# Substitutions in an antibody Fv against a bacterial MmcQ/YjbR family protein

The target is a putative DNA-binding protein from bacteria, with this sequence: MDGPEIQAAAMATARELPDVAHEFPFGPEHDVFKVVGRVFLMATEATGEPIITLKCDPDDSHELRRELPSITPGYHVNKKHWISVAAGPGLTPDLVHELVVDSYLLVVEGLARARRPVLPDHLRRLT

The starting binder is an antibody Fv: VH: QVQLVESGAEVKKPGSSVKVSCKASGGPLLRFGISWVRQAPGRGLEWMGRFIFLNDAINYAQNFPGRVTITADKSTSTVYMELRSLTSDDTAVYYCARNRLSGVIDVWGQGTMVTVSS VL: AIRMTQSPSTLSASVGDRVTITCRASQTISNDLAWYQQKPGKAPKLLIYDASYLKSGVPSRFSGSGSGTEFTLTISSLQPDDFATYYCQQYYSGYPLTFGQGTRLEIK

Predicted starting complex, target first:
């Protein structure tokens, strides 16, 4: 996948998730996706190439960054809990989909139970 | 988080086969694999093989030549391990465990006791 | 296959002690080593991976060190909850996964 394909796949996944808001806080080239006011996906070219930035479990981040060279600590975010994904070997649409869903669910888990979206069965099975 | 639920305990006769299932839920699987690890009573851990979801790759340990078959049903997130030609030396707890692509094992099932006796 | 040898086989210690368990590989495995804790009747639990990286949620009294062929797991101040058997595991690329034979940590 190239950078634009990664961003398009990530945003397509995000649009299918419950209670997602799509915002442009820094202009039309800086896409931010939120669930109940919390960011779970950002897309930008501020690094000089198209990237996405996602919340990630710290242990999963360590593994992903070891195995996939184009995955790095999150750009301008907490580097322990966030990753940035650029074009590189091993990036597939299915992997991008999984990473976006994981980020969304991690953010939802951080919400008070009463504020969490109602999740369809296929997402509930991942929690 | 990720849970691995194995099939129930089994009592088998020598010469027969056993097939243990491992159903995964509660987390991501595509970038992971399922390893099978056994532990005889009072003994250490012995890796048997693995299935990798990303590319359907299967790797086997060499100390079970021709006796182990690992299969998967990706639609149900279920991996199976079949051990053939059982002897009393195969009496053990059989764990399924989620492995990272590197080979680190980060989540374990509850274990399935398999007892081989006449 | 890469053989992993742990020492000691059994270790007795008191609460508050600093304990060290070693693991030796039959060839270099770089830093591709993990440590697991197993309590009786339970599945193993990952403590440390990549020789020295502490898994999230594991108490900071656990630490790992080493590279190449010799590795150590250290518990800086032993707690009653640390009574268990400990296993090292290598995952060097291109080799079957193998475990050390285990070290049983007993609390006096």
């Amino acid at each position: 996948m190239d950078g634009p394909e990664i961003q398009a796949a990530a945003m397509a996944t995000a649009r299918e998730l419950p209670d997602v808001a799509h915002e442009f806080p820094f202009g039309p080239e800086h896409d931010v996706f939120k669930v109940v006011g919390r960011v779970f996906l950002m897309a930008t070219e501020a690094t000089g190439e198209p990237i996405i930035t996602l919340k990630c479990d710290p242990d999963d981040s360590h593994e992903l960054r070891r195995e996939l060279p184009s995955i790095t600590p999150g750009y301008h975010v907490n580097k322990k809990h966030w990753i940035s994904v650029a074009a590189g070997p091993g990036l597939t649409p299915d992997l991008v989909h999984e990473l976006v869903v994981d980020s969304y669910l991690l953010v939802v888990e951080g919400l008070a139970r009463a504020r969490r979206p109602v999740l369809p069965d296929h997402l509930r099975r991942l929690t | 988080q990720v849970q691995l639920v194995e099939s129930g305990a089994e009592v088998k006769k020598p010469g027969s086969s056993v097939k243990v299932s491992c159903k995964a839920s509660g987390g991501p699987l595509l970038r992971f694999g399922i390893s099978w690890v056994r532990q005889a009573p009072g003994r250490g851990l012995e890796w048997m093989g693995r299935f990798i979801f990303l590319n359907d790759a299967i790797n086997y340990a060499q100390n079970f030549p021709g006796r182990v078959t690992i299969t998967a049903d990706k639609s149900t997130s279920t991996v199976y391990m079949e051990l053939r030609s059982l002897t009393s030396d195969d009496t053990a707890v059989y764990y399924c465990a989620r492995n990272r692509l590197s080979g680190v094992i980060d989540v374990w099932g509850q274990g399935t006791m398999v007892t081989v006796s006449s | 296959a890469i053989r992993m040898t742990q020492s000691p086989s059994t270790l007795s210690a008191s609460v508050g002690d600093r304990v060290t368990i070693t693991c030796r590989a039959s060839q270099t495995i770089s830093n591709d080593l993990a440590w697991y804790q197993q309590k009786p009747g339970k599945a193993p639990k990952l403590l440390i991976y990549d020789a020295s990286y502490l898994k999230s949620g594991v108490p900071s009294r656990f630490s790992g060190s080493g590279s190449g062929t010799e590795f150590t797991l250290t518990i800086s101040s032993l707690q009653p909850d640390d009574f268990a058997t400990y296993y090292c595991q290598q995952y060097y690329s291109g080799y079957p996964l193998t475990f050390g034979q285990g070290t049983r940590l007993e609390i006096k």

The site is largely helical and rich in acidic residues, including the target's Asp59, Asp60, Glu63, Glu98 and Asp102. Among them lie Leu64, Leu95 and Leu99, with His62 and Arg66 nearby. The binder meets this surface mainly through CDR-H1, CDR-H3 and CDR-L2.

Binder residues are marked HC (heavy chain) or LC (light chain) and numbered sequentially along each chain; unmarked residues belong to the target. All structures and changes in binding are predictions, not measurements. Each mutant is built from, and compared with, the best design so far.

## HC Asp106Leu

With HC Asp106Leu in CDR-H3, predicted affinity falls sharply. The original aspartate lies near the target's Asp60, so removing its charge might seem helpful, yet the mutant cannot be placed reliably on the target. The aspartate may support the loop's shape, and it stays.

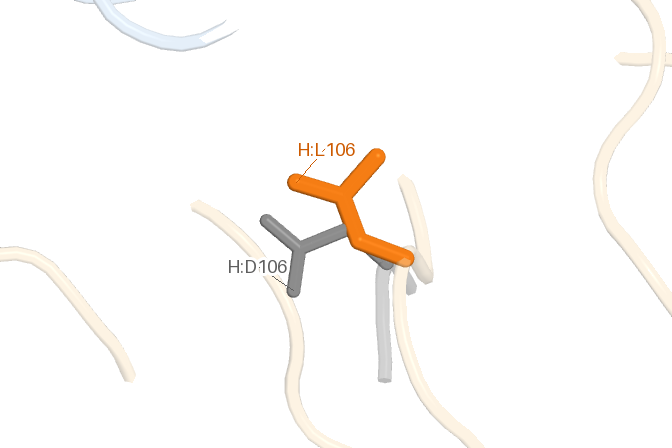
HC Asp106Leu, with no target residue near enough to draw; close-ups show old side chains in gray, new ones in orange and target residues in blue. Throughout, dashed lines are the polar contacts of just the one model drawn; some don't hold up in repeat predictions, and the text doesn't count them.

## HC Pro28Leu and HC Arg31Phe

Combining HC Pro28Leu and HC Arg31Phe in CDR-H1 makes the design rank far better. The proline rests against Glu98 and Asp102; leucine also reaches Asp60, Leu64 and Leu99. The arginine forms salt bridges with Asp60, Glu98 and Asp102, which phenylalanine gives up as it settles against Leu68 and Leu95.

The binder shifts, bringing HC Phe32 against Glu63 and losing the hydrogen bonds from HC Ser102 to that residue. Covering the target's leucines plausibly outweighs the lost polar contacts, although neither substitution can be credited alone. Both are carried forward.

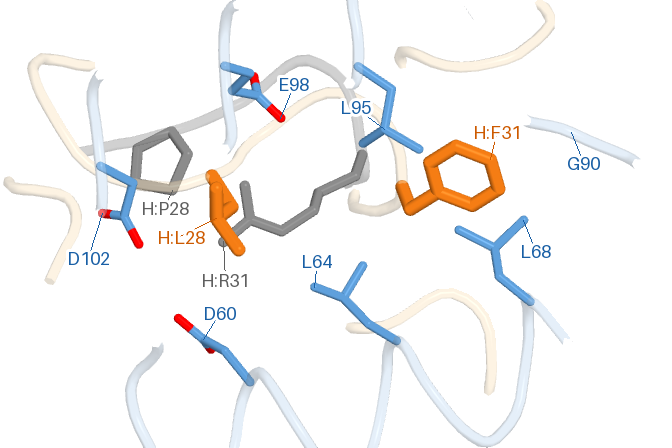
HC Pro28Leu and HC Arg31Phe among the target's Asp60, Leu64, Leu68, Leu95, Glu98 and Asp102.

## HC Arg100Gly and LC Tyr53Arg

Predicted affinity rises when HC Arg100Gly in CDR-H3 joins LC Tyr53Arg in CDR-L2. Glycine gives up most of the old arginine's contact with Glu63, while HC Ser102 regains a hydrogen bond there. The new LC arginine lies against His62, as the tyrosine did, despite the like charge of Arg65 nearby. Removing bulk may let CDR-H3 settle better, but the two effects are not separated. This mutant becomes the best design so far.

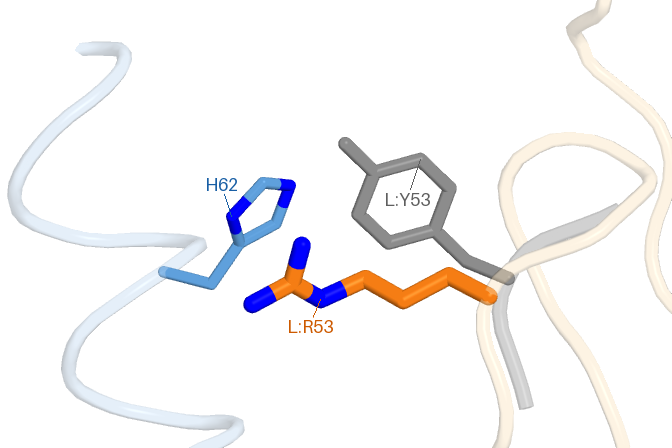
LC Tyr53Arg beside the target's His62.

## LC Arg53Asp and LC Leu54Ile

The CDR-L2 mutant carrying LC Arg53Asp and LC Leu54Ile ranks worse. The short aspartate hardly reaches His62, and isoleucine, like leucine, only grazes Asp59. Lost contact with His62 and added negative charge near an acidic surface could both contribute. Neither substitution is kept.

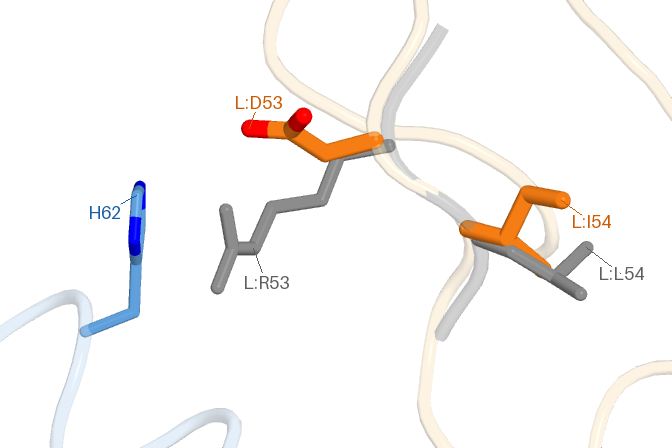
LC Arg53Asp and LC Leu54Ile, with the target's His62.

## HC Leu29Phe and HC Ser102Phe

HC Leu29Phe in CDR-H1 and HC Ser102Phe in CDR-H3 together bring a large fall in predicted affinity. HC position 29 keeps its hydrogen bond to Glu98, which comes from the backbone. At HC position 102, the ring lies against Arg66 and Glu67 but cannot replace serine's hydrogen bond to Glu63. A small hydroxyl side chain probably suits this charged patch better, and the pair is dropped.

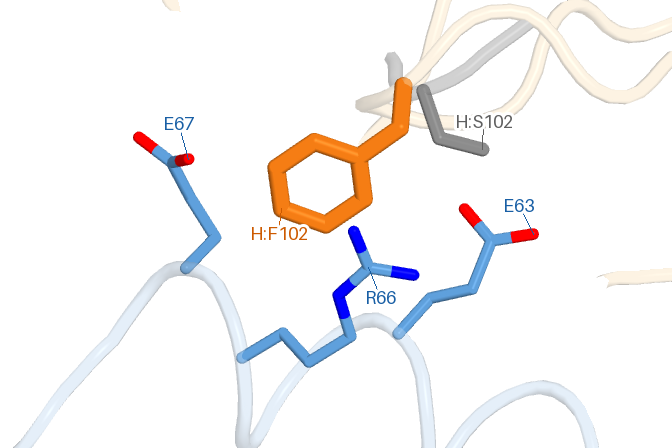
HC Ser102Phe near the target's Glu63, Arg66 and Glu67.

## HC Leu28Glu

The single substitution HC Leu28Glu ranks far worse and is discarded. Leucine sits against Leu99 amid Asp60, Glu98 and Asp102, whereas the glutamate mutant has no dependable modelled position. Repulsion from these carboxylates, together with lost nonpolar contact, is a likely cause.

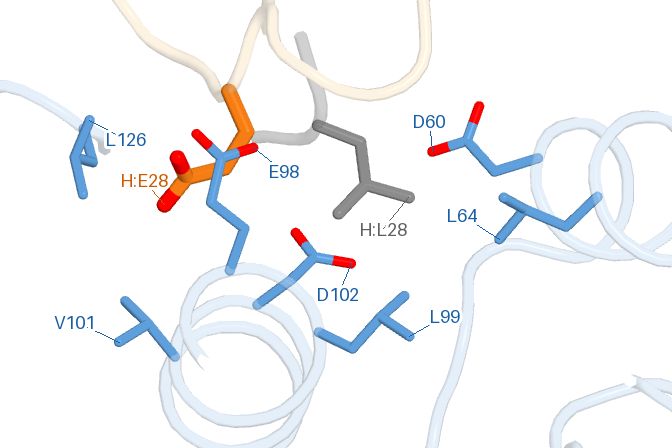
HC Leu28Glu with the target's Asp60, Leu64, Glu98, Leu99 and Asp102.

## HC Leu30Arg and HC Ser102Gly

Predicted affinity falls steeply for HC Leu30Arg with HC Ser102Gly. In CDR-H1, arginine makes salt bridges to Asp94 and Glu98 but loses leucine's contact with Leu95. In CDR-H3, glycine retains neither serine's bond to Glu63 nor its contact with Arg66. Exposed salt bridges often contribute little because water competes for both charges, and here they apparently fail to offset the losses. Both substitutions are set aside.

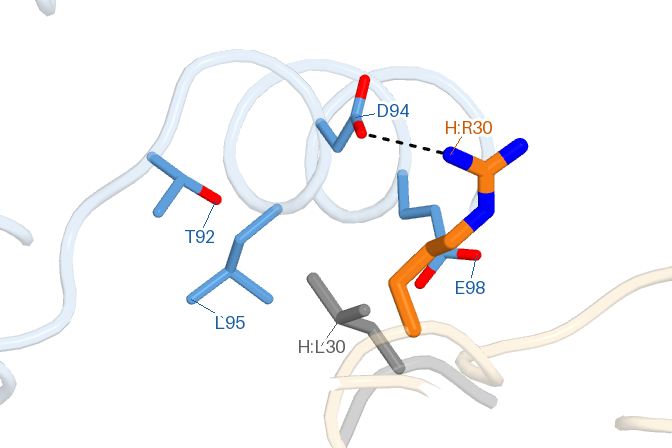
HC Leu30Arg beside the target's Thr92, Asp94, Leu95 and Glu98.

## HC Gly26Pro and HC Arg98Lys

With HC Gly26Pro in CDR-H1 and HC Arg98Lys in CDR-H3, the mutant ranks far worse. Lysine preserves the arginine's salt bridge to Asp60. Proline touches Leu105, but glycine's backbone hydrogen bond to Arg125 disappears, and HC Leu28 loses Asp60 and Leu99. The rigid proline may distort the loop, though lysine cannot be excluded as a cause. The pair is not retained.

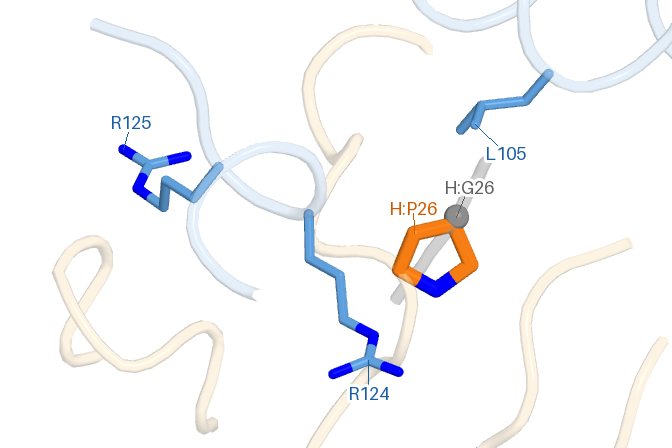
HC Gly26Pro near the target's Leu105, Arg124 and Arg125.

## HC Leu101Ile and LC Ser56Gly

Pairing HC Leu101Ile with LC Ser56Gly gives a fall in predicted affinity. In CDR-H3, isoleucine keeps the contact with Glu67 and adds a backbone hydrogen bond to Glu63. In CDR-L2, glycine keeps the backbone bond to Asp59 but lacks the hydroxyl through which serine also holds it. That loss may be the cost, and the best design so far stands.

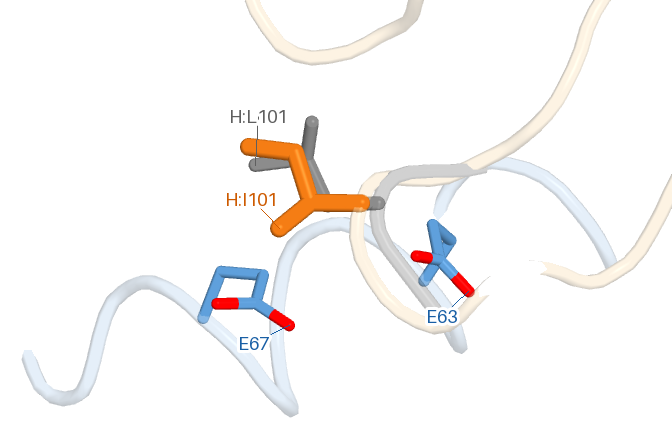
HC Leu101Ile beside the target's Glu63 and Glu67.

## HC Leu28Arg

HC Leu28Arg ranks far worse. Arginine forms a salt bridge with Asp102 but gives up leucine's contacts with Asp60 and Leu99. The binder shifts, and HC Gln3 and HC Val5 leave the target's tail at Arg125 and Leu126. Since both charges fare badly here, nonpolar fit appears to matter more than charge pairing. Leucine stays.

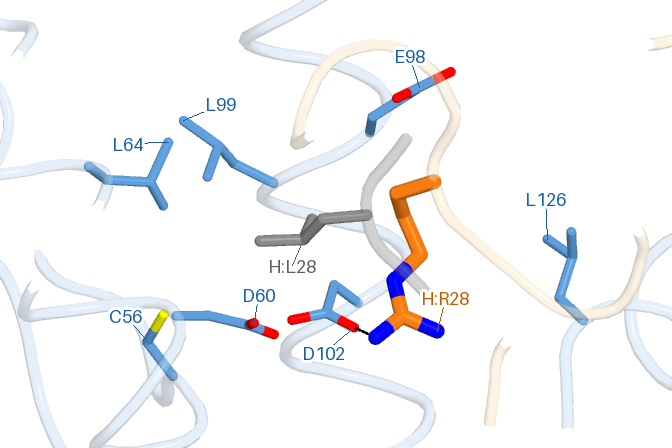
HC Leu28Arg among the target's Asp60, Leu64, Glu98, Leu99 and Asp102.

## HC Phe32Lys and LC Lys55Tyr

Predicted affinity falls with HC Phe32Lys in CDR-H1 and LC Lys55Tyr in CDR-L2. The new HC lysine pairs with Asp60, replacing a ring that covers Asp60 and Glu63. The LC tyrosine still touches Asp59 but forfeits the salt bridge there. The binder also moves and loses HC framework contacts with the tail, so exchanging one ion pair for another seems to disturb the wider fit. Neither change is kept.

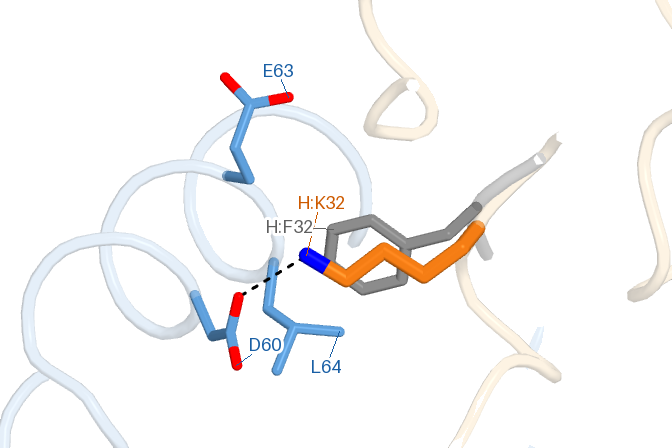
HC Phe32Lys near the target's Asp60, Glu63 and Leu64.

## HC Leu28Phe and LC Leu54Tyr

The combination of HC Leu28Phe and LC Leu54Tyr ranks far worse and is dropped. Phenylalanine keeps leucine's partners and adds Cys56 and Leu64, while LC position 54 remains marginal to Asp59. Elsewhere, HC Gly26 loses its bond to Arg125. The ring may be too bulky, but the contacts do not clearly explain so large a decline.

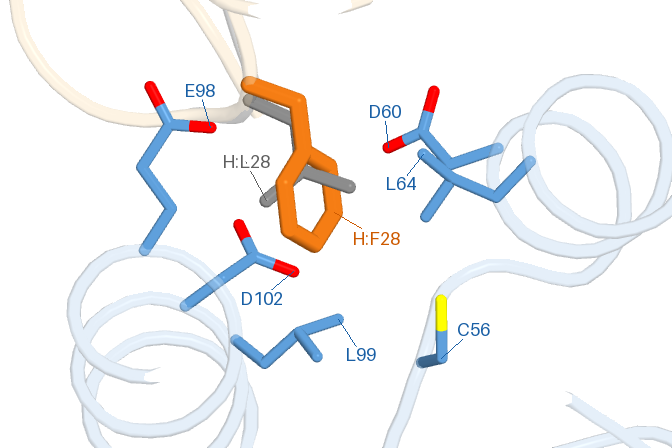
HC Leu28Phe with the target's Cys56, Asp60, Leu64, Glu98, Leu99 and Asp102.

## HC Leu28Phe and LC Tyr49Asn

When HC Leu28Phe is paired with LC Tyr49Asn, predicted affinity again falls sharply. The phenylalanine makes the same contacts as before. The LC framework tyrosine hydrogen-bonds to Asp59 and lies against His62, whereas the shorter asparagine only brushes His62 and Glu63. LC Arg53 gains a salt bridge to Asp59, but HC contacts with the tail are lost. The shared phenylalanine is suspect, though never tested alone, and the pair is rejected.

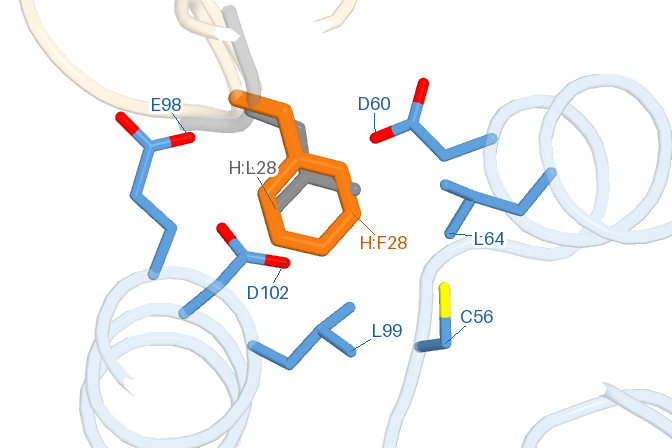
HC Leu28Phe, from the mutant also carrying LC Tyr49Asn, near the target's Cys56, Leu64 and Leu99.

## HC Gly27Phe and LC Lys55Glu

A mutant with HC Gly27Phe and LC Lys55Glu ranks far worse, and its placement on the target is uncertain. The CDR-H1 glycine only skims Glu98 and Asp102, but a ring there could crowd the loop. The LC lysine pairs with Asp59, which glutamate would be expected to repel. Either could be responsible, and neither is carried forward.

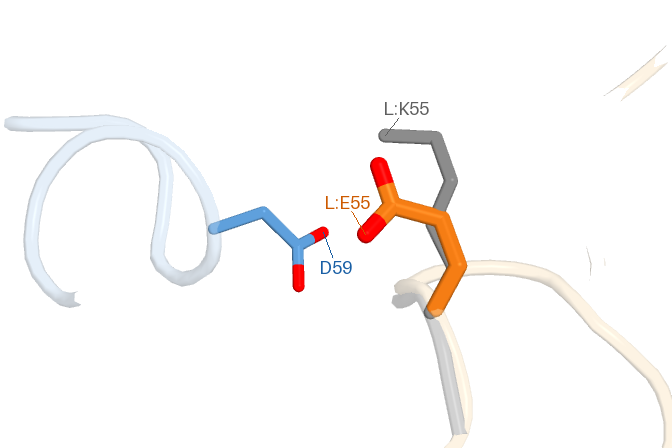
LC Lys55Glu near the target's Asp59, with the mutant laid onto the earlier design's pose.

## HC Leu28Gly

HC Leu28Gly produces a large fall in predicted affinity. Without a side chain, this position loses Asp60 and Leu99 and scarcely meets Glu98 or Asp102. The binder shifts, and HC Gln3 and HC Val5 again leave the tail. Leucine appears to fill space that helps seat the binder, and it is retained.

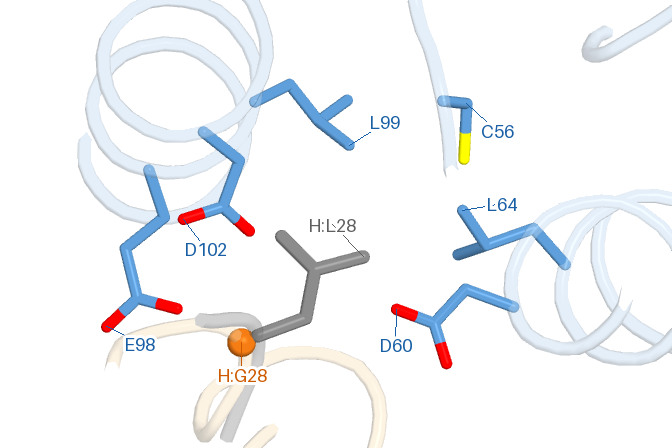
HC Leu28Gly with the target's Asp60, Leu64, Glu98, Leu99 and Asp102.

## HC Gly26Ser

With HC Gly26Ser alone, predicted affinity rises. Glycine's backbone bond to Arg125 gives way to a hydrogen bond from the serine side chain to the backbone of His122, and HC Phe31 gains contact with Glu67. The small hydroxyl plausibly ties CDR-H1 to the target without the constraint proline imposes. This mutant becomes the best design so far.

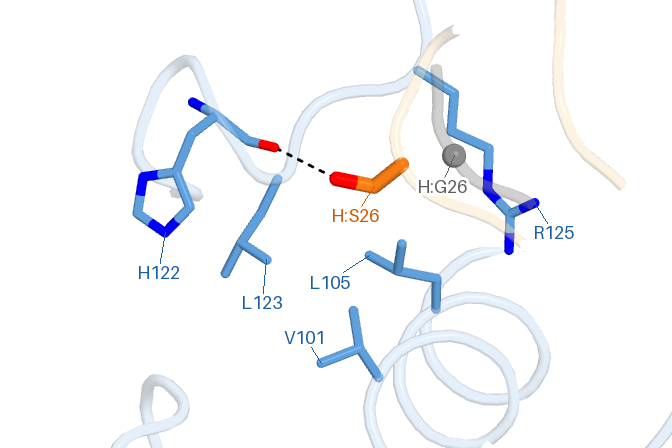
HC Gly26Ser among the target's Val101, Leu105, His122, Leu123 and Arg125.

## HC Gly27Asn and HC Phe31Leu

HC Gly27Asn with HC Phe31Leu ranks far worse. Asparagine, like glycine, makes little contact. Leucine loses the ring's contacts with Glu67, Leu68 and Leu95 and only grazes Glu98, while HC Ser26 and HC Phe32 lose His122 and Glu63, respectively. Leucine may be too small for this patch, or the loop may need glycine's flexibility. Both are discarded.

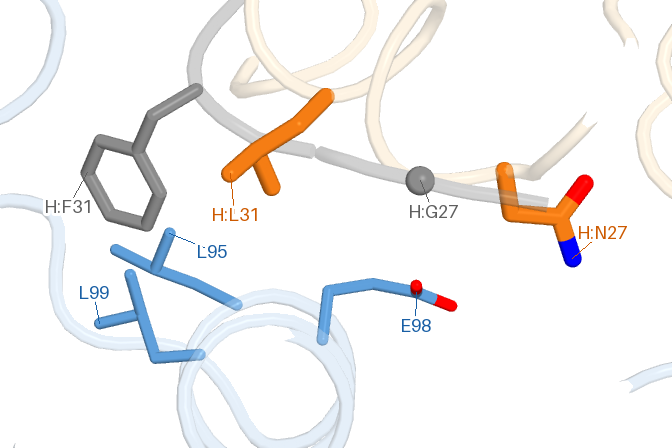
HC Gly27Asn and HC Phe31Leu near the target's Leu95, Glu98 and Leu99, with the old binder laid onto the new pose.

## HC Gly26Ser, Pro28Leu, Arg31Phe and Arg100Gly with LC Tyr53Arg

The best design overall carries these five substitutions: VH: QVQLVESGAEVKKPGSSVKVSCKASSGLLLFFGISWVRQAPGRGLEWMGRFIFLNDAINYAQNFPGRVTITADKSTSTVYMELRSLTSDDTAVYYCARNGLSGVIDVWGQGTMVTVSS VL: AIRMTQSPSTLSASVGDRVTITCRASQTISNDLAWYQQKPGKAPKLLIYDASRLKSGVPSRFSGSGSGTEFTLTISSLQPDDFATYYCQQYYSGYPLTFGQGTRLEIK

It ranks far better than the starting design, and its interface is predicted with confidence.

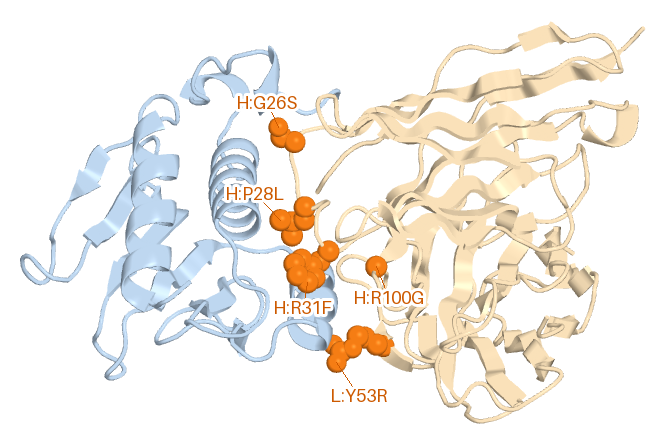
The whole final complex, with the target pale blue, the binder pale orange and side chains that differ from the start as orange spheres.

## What the target wants from a binder

The predictions favor nonpolar CDR-H1 side chains that reach the leucines among the target's acidic residues. HC Leu28 has the clearest support, since glutamate, arginine and glycine each rank far worse there. Evidence from paired substitutions also favors HC Leu30 against Leu95, HC Phe31 against Leu68 and Leu95, and HC Phe32 over Glu63.

Around this core, the models favor well-placed polar groups: HC Ser26 for the His122 backbone, HC Ser102 for Glu63, and LC Tyr49, LC Lys55 and LC Ser56 for Asp59. HC Arg98 pairs with Asp60, LC Asp50 pairs with Arg66, and the HC framework lies along Arg125 and Leu126. HC Gly100 and LC Arg53 are favored as a pair.

The predictions argue against trading nonpolar contact for salt bridges, adding carboxylates near the acidic surface, and replacing HC Asp106 with leucine. More tentatively, they discourage proline at HC position 26, replacing HC Gly27, and a ring at HC position 28.